The surface this binder covers runs across helices, a stretch of strand and the adjoining loops of a PqqD family protein from the Bacteroidota/Chlorobiota group. It offers aromatic and other nonpolar side chains, several acidic ones, and backbone groups open to hydrogen bonding. Every structure and binding outcome here is computed, not measured.

The target's sequence is: MLKLKSNVAISESGFVFDAGTGDSFSLNATGLEIVQLIQAGKDFPEILKILSEKYEVDPESFERYYYDFVATLKQMNLFVHHGEE

The starting design, an 82-residue minibinder, is: SEEIIKEIEKADIDDPKEVMRLLKEILKELMENQKPDETLDKIEETIDILEEKYKDDPDMMKEIYMVKLKRLNHFPPKPKNQ

Here is the predicted structure of the unmutated complex.
Amino acid sequence: MLKLKSNVAISESGFVFDAGTGDSFSLNATGLEIVQLIQAGKDFPEILKILSEKYEVDPESFERYYYDFVATLKQMNLFVHHGEE
Amino acid sequence: SEEIIKEIEKADIDDPKEVMRLLKEILKELMENQKPDETLDKIEETIDILEEKYKDDPDMMKEIYMVKLKRLNHFPPKPKNQ
Repeated sequence: MLKLKSNVAISESGFVFDAGTGDSFSLNATGLEIVQLIQAGKDFPEILKILSEKYEVDPESFERYYYDFVATLKQMNLFVHHGEE
Repeated sequence: SEEIIKEIEKADIDDPKEVMRLLKEILKELMENQKPDETLDKIEETIDILEEKYKDDPDMMKEIYMVKLKRLNHFPPKPKNQ
């Protein structure tokens, strides 16, 4: 289960700030929604279902987009590491 | 035909200063280009190459992931009601 580090702040506009590193970047609306759903404890099947109500989603294309997006966020060190065990 | 493709092909990816310059050019292209086509495929390929080459360089990896995130913003799912 993915959890954002407690020192990572995300605004309603999608601005992300990591107070521990000083890094910042912006998410688009879809990226912000995915992060918010991850923080709410949703897994991929639930996120796909929720976003399919709002967006034109091809499941295979969205799965690739989702895991690429999550992998990118993991490499930016935004998540706590206990989920890797 | 595409200027960013030429910049990618000429850059010395063994030189971190040239890579930083290239990453800035790619980011600028992603901000200005609305045409998701072969240019974006070349950019994605380049990002993958740089990610593997610089995986042990935290400052470079941070810049690479900033560009990668911007690339992903070009292919969000399309809203149903536009």

The binder meets this surface mainly with its fourth helix and the loop that follows as a tail. Each trial makes substitutions in the best design so far, the incumbent, and is judged against it.

Is K62I with K80T an upgrade over the starting design? No, it is a predicted downgrade. Binder K62, in the fourth helix, forms a salt bridge with target D23, while K80, in the tail, hydrogen-bonds to the backbone of target S52 and K54. The variant has no reliable placement on the target, perhaps because two shorter, uncharged side chains cannot do the lysines' work. The starting design stays.

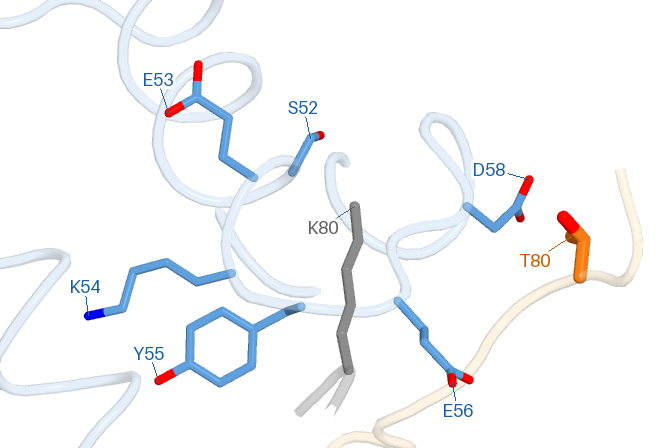
K80T is laid onto the earlier design's pose, with the old side chain gray, the new one orange, and target residues including S52, K54 and E56 blue. Dashes in these pictures mark polar contacts in a single prediction; the text follows the consensus of the predictions, so the two can differ.

True or false: relative to the incumbent, L69I with F75Y would favor binding. True, by prediction. In the binder's fourth helix, position 69 keeps target F25 and T72 and trades target F69 for M76. In the tail, F75 only grazes target Y65, whereas Y75 rests against both Y65 and F62 of the target. Fuller aromatic contact may help, though neither substitution is tested alone. Both are carried forward.

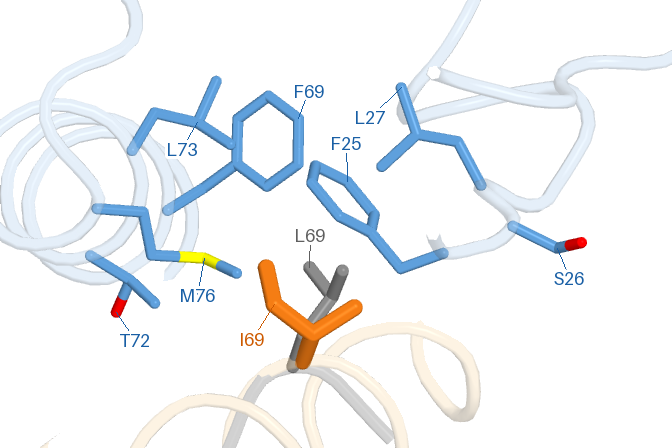
L69I is shown with target residues including F25, F69, T72 and M76.

In which direction do L72Y and K80E push binding? Sharply downward, in the prediction. Binder L72, in the fourth helix, nestles among target Y65, D68 and F69, and binder K80 lies along target E56. No dependable complex emerges. Tyrosine may be too bulky for its site, and glutamate may be repelled by its acidic neighbor.

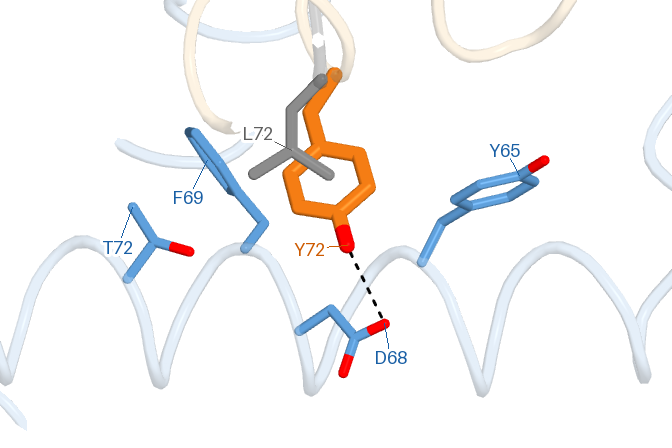
L72Y appears among target Y65, D68, F69 and T72.

In short, what is the expected effect of N73L with P79W? They are expected to diminish binding greatly. Binder N73, at the end of the fourth helix, hydrogen-bonds to the backbone of target S26 and N28, and P79 in the tail leans on target Y55. The variant's position is uncertain. Leucine's side chain cannot form those bonds, a plausible cost, though the large tryptophan may also interfere.

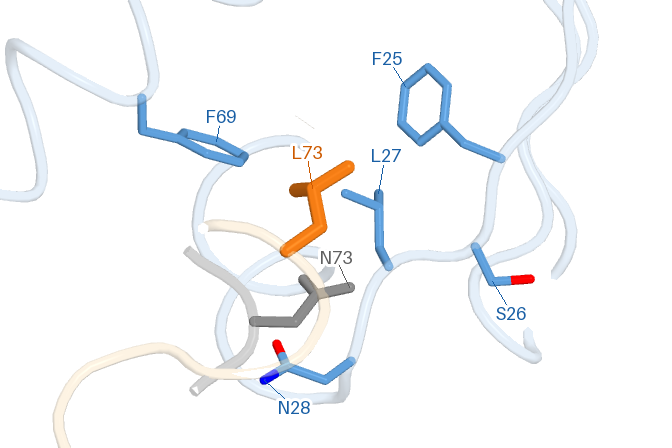
N73L is drawn with target residues including S26, L27 and N28.

How would K68A with P79V affect complex formation? It is predicted to be disfavored. Binder K68, in the fourth helix, touches target T72, and binder P79 touches target Y55. The variant gives no trustworthy contacts to compare, but alanine has less reach than lysine, and valine lacks the ring that may hold the tail in shape.

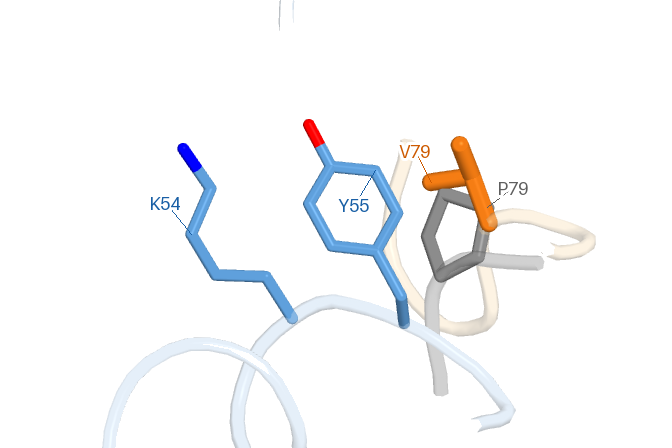
P79V is shown beside target K54 and Y55.

Is the variant with I69M and N73Y a weaker or stronger partner? Much weaker, the prediction suggests. Binder I69 fits against target F25, T72 and M76, while binder N73 bonds to the target's backbone. No clear binding arrangement replaces these contacts. Tyrosine can hydrogen-bond, but probably not from where the compact asparagine does, and the flexible methionine may share the blame.

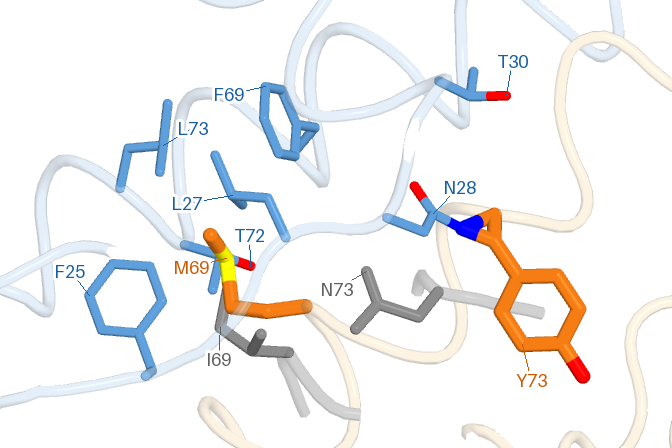
I69M and N73Y appear with target residues including F25, L27, N28 and T72.

Is K62I with K80G an upgrade over the incumbent? No, it is a large predicted downgrade, with no settled pose. Isoleucine cannot pair with the charge of target D23. Glycine removes the side chain that lies along target K54, Y55 and E56, and it may also loosen the binder's tail.

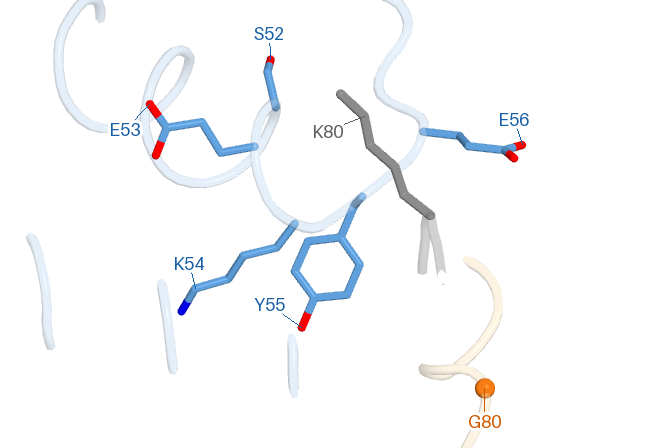
K80G is laid onto the earlier design's pose beside target S52 through E56.

True or false: K62I with L72Y would favor binding. False; the pair is predicted to disfavor it strongly. The variant cannot be placed with any assurance. It gives up the charge facing target D23 and may crowd target Y65, D68 and F69. Both substitutions have appeared in losing pairs, but their separate costs are unknown.

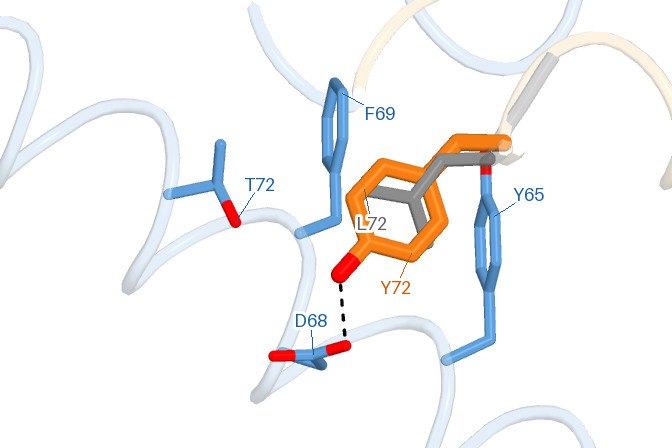
L72Y is drawn with target Y65, D68, F69 and T72.

Which way do T39E and E51R push binding? Steeply upward, as computed. Both lie in the binder's third helix. Position 39 has no lasting contact with the target before or after, and position 51 loses a hydrogen bond to target Q75 without gaining a steady partner. The contacts do not explain the gain. This variant becomes the incumbent.

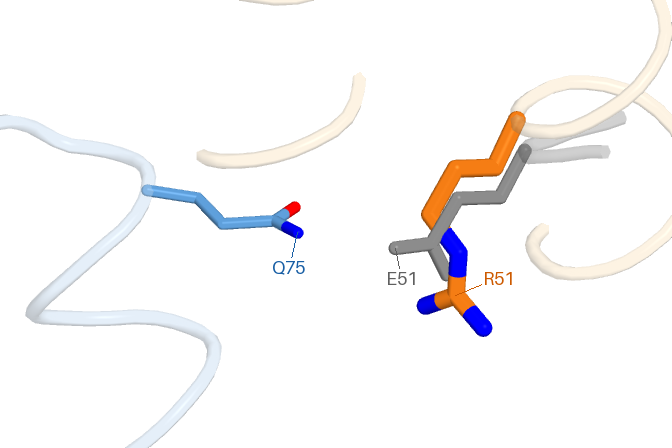
E51R is shown with target Q75.

What effect should we expect from N73H with P77L? They are expected to diminish binding severely. In the incumbent, N73 bonds to the backbone of target S26 and N28, and the tail's P77 sits against target T30 and Y55. The variant's docking is unresolved. Histidine is polar but may have the wrong geometry, while leucine gives up proline's stiffness.

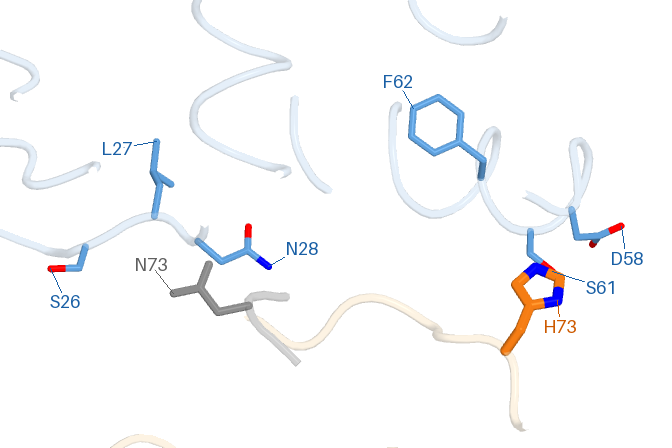
N73H is laid onto the earlier design's pose near target residues including S26, L27 and N28.

What do you predict for complex formation with K68Y and P77L? It is predicted to be heavily disfavored. In this incumbent, K68 forms a salt bridge with target D68 as well as touching target T72. Tyrosine cannot supply that charge, and leucine may fit target T30 and Y55 less neatly than proline. Both explanations are inferences, since the variant yields no credible pose.

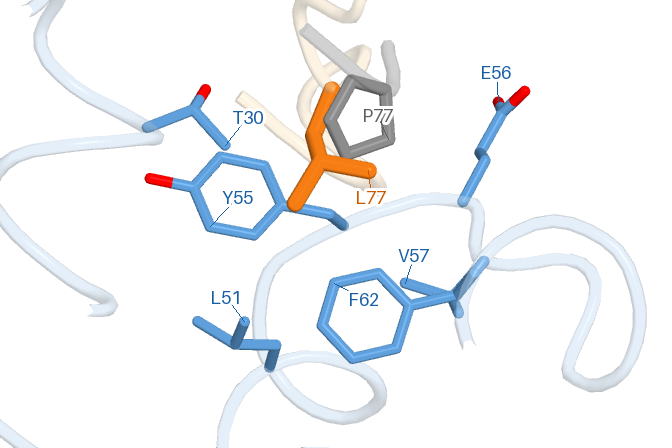
P77L appears with target residues including T30, Y55 and F62.

Do K78R and K80F make a weaker or stronger partner? Weaker, it appears from the prediction. In the tail, R78 keeps the backbone-to-backbone hydrogen bond with target E56. Binder F80 still lies along target E53 through E56, but loses the hydrogen bonds to target S52 and K54. Elsewhere, binder M66 loses contact with target M76. Packing alone seems a poor replacement for the bonds made by lysine 80.

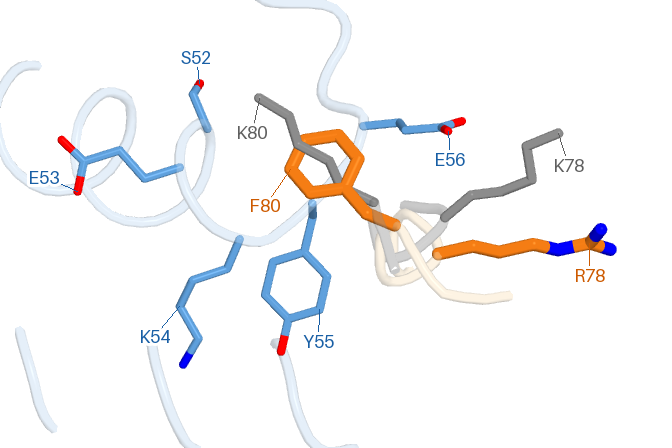
K80F and K78R are shown along target S52 through E56.

Are I69F, Y75M and K80Y together an upgrade? No, they are a major predicted downgrade, and the variant's placement is in doubt. Phenylalanine may overfill the space by target F25, T72 and M76. Methionine removes the ring that meets target F62 and Y65, and tyrosine may miss lysine's bond to target S52. Any of these could contribute.

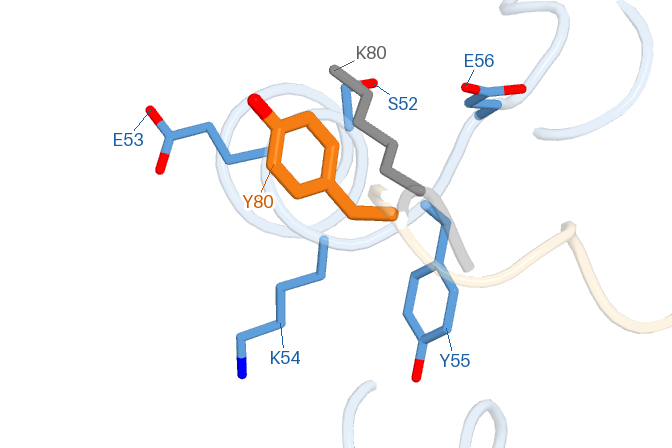
K80Y is drawn beside target S52 through E56.

True or false: K62R with K78P would favor binding. False; predicted binding is far poorer. Binder K62 pairs with target D23, and the backbone of binder K78 bonds to that of target E56. The variant finds no convincing position. Arginine keeps the positive charge, whereas proline has no backbone amide hydrogen and restricts the chain's shape, so disruption of the tail is a plausible cause.

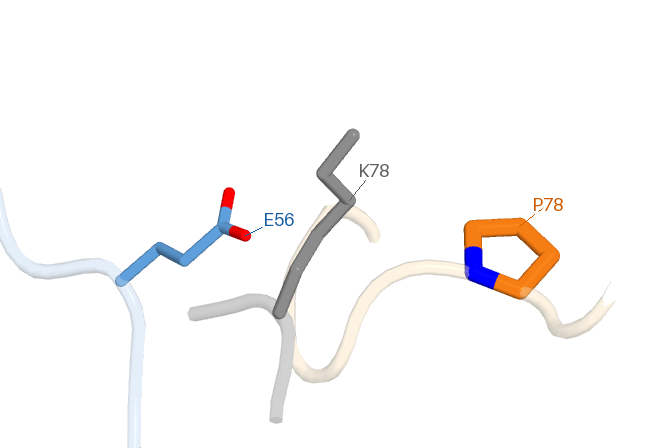
K78P is laid onto the earlier design's pose beside target E56.

In which direction do M66S and K80A move binding? A long way down, as modelled. Binder M66, in the fourth helix, contacts target D23 and M76, whereas serine only brushes target S24. Binder A80 keeps none of lysine's steady contacts. The pose shifts, bringing binder L30 and M31 to target S13, while binder K62 loses its salt bridge and binder Y65 leaves target Q75. The two long side chains may help keep the binder in register.

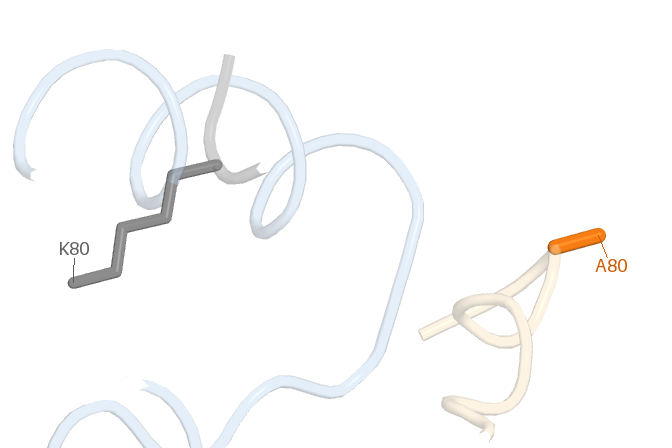
K80A is shown with the old binder laid onto the new pose.

What is the expected effect of K62R with K70A? They are expected to enhance binding. Binder R62 keeps the salt bridge with target D23 and now also presses against that residue. Position 70, in the same helix, has no regular target contact as either lysine or alanine. Arginine's broad charged group may suit the aspartate, though an indirect benefit from K70A is possible. The result also points to K78P as the likelier problem in the earlier pairing with K62R. Both K62R and K70A join the incumbent.

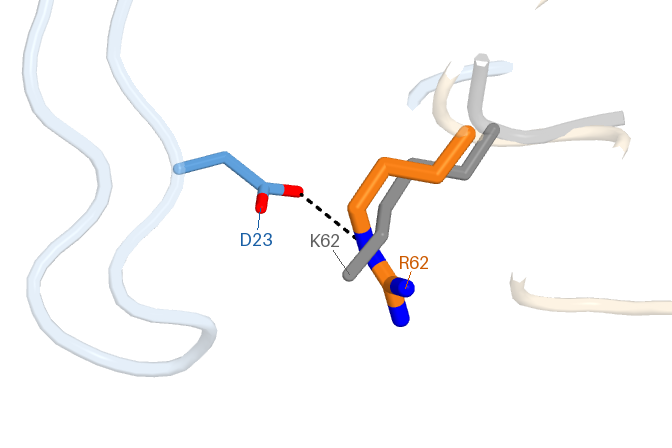
K62R is shown with target D23.

How would E32A, Y65L and P76V affect complex formation? It is predicted to be favored. Position 32, in the binder's second helix, has no steady contact either way. In the fourth helix, L65 meets target Q75 and M76 as the tyrosine does, and in the tail, V76 adds only a light touch on target N28. Elsewhere, binder R51 gains a hydrogen bond to target Q75 and binder L72 reaches target T72. The helices may be settling more snugly, but no one substitution can take the credit. All three are kept.

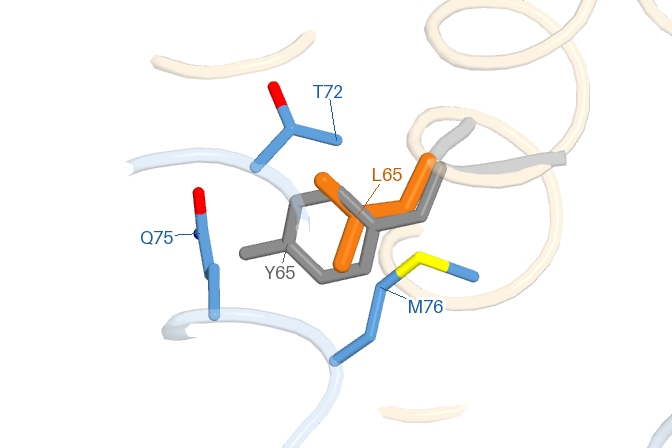
Y65L appears with target T72, Q75 and M76.

Is the variant with M61L and N73A a weaker or stronger partner? Weaker, going by the prediction. In the fourth helix, L61 makes fuller contact with target Q75 than methionine does. Binder A73 still touches target N28 and bonds to it through its own backbone, but loses the contact with target L27 and the side-chain bonds to the backbone of target S26 and N28. That loss probably outweighs the added packing, and the incumbent stays.

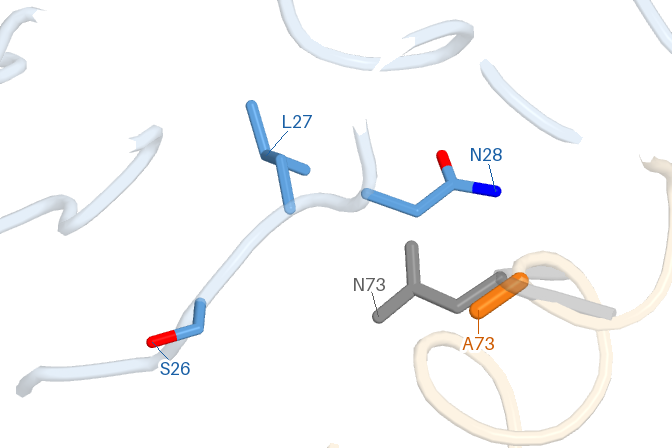
N73A is drawn with target S26, L27 and N28.

The best design overall carries E32A, T39E, E51R, K62R, Y65L, L69I, K70A, F75Y and P76V. It is predicted to bind far better than the starting design, and its interface is modelled with confidence.

Its sequence is: SEEIIKEIEKADIDDPKEVMRLLKEILKELMANQKPDEELDKIEETIDILREKYKDDPDMMREILMVKIARLNHYVPKPKNQ

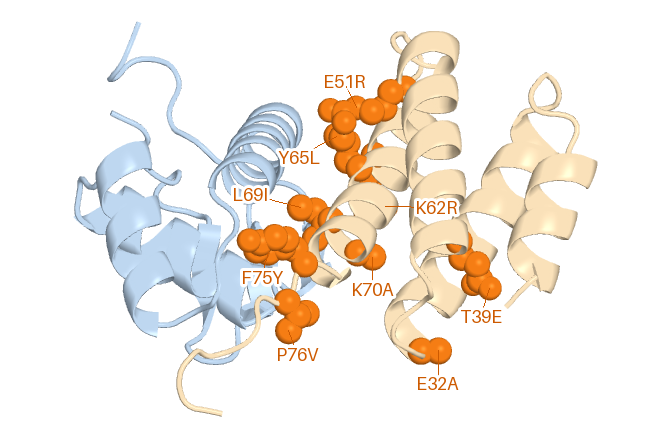
The whole final complex is shown with the target pale blue, the binder pale orange, and the side chains that differ from the start as orange spheres.

Against this target, the predictions favor a helix with a nonpolar face of moderate bulk. Binder L65, M66, I69 and L72 cover the patch around target F25, F69, T72 and M76, flanked by positive side chains at binder positions 62 and 68 that pair with target D23 and D68. At the helix's end, they favor asparagine at 73 to bond to the target's backbone. In the tail, they favor tyrosine at 75 against target F62 and Y65, prolines at 77 and 79 beside target Y55, a backbone at 78 free to bond to target E56, and lysine at 80. Binder E39 and R51 are worth keeping as a pair, although their large predicted benefit is unexplained.

Because the substitutions always come in groups, what to avoid is an inference. The predictions go against variants that replace binder N73, K80, P77 or P79, remove the positive charge at 62 or 68, shorten M66 to serine, put an aromatic ring at 69 or 72, or place proline at 78.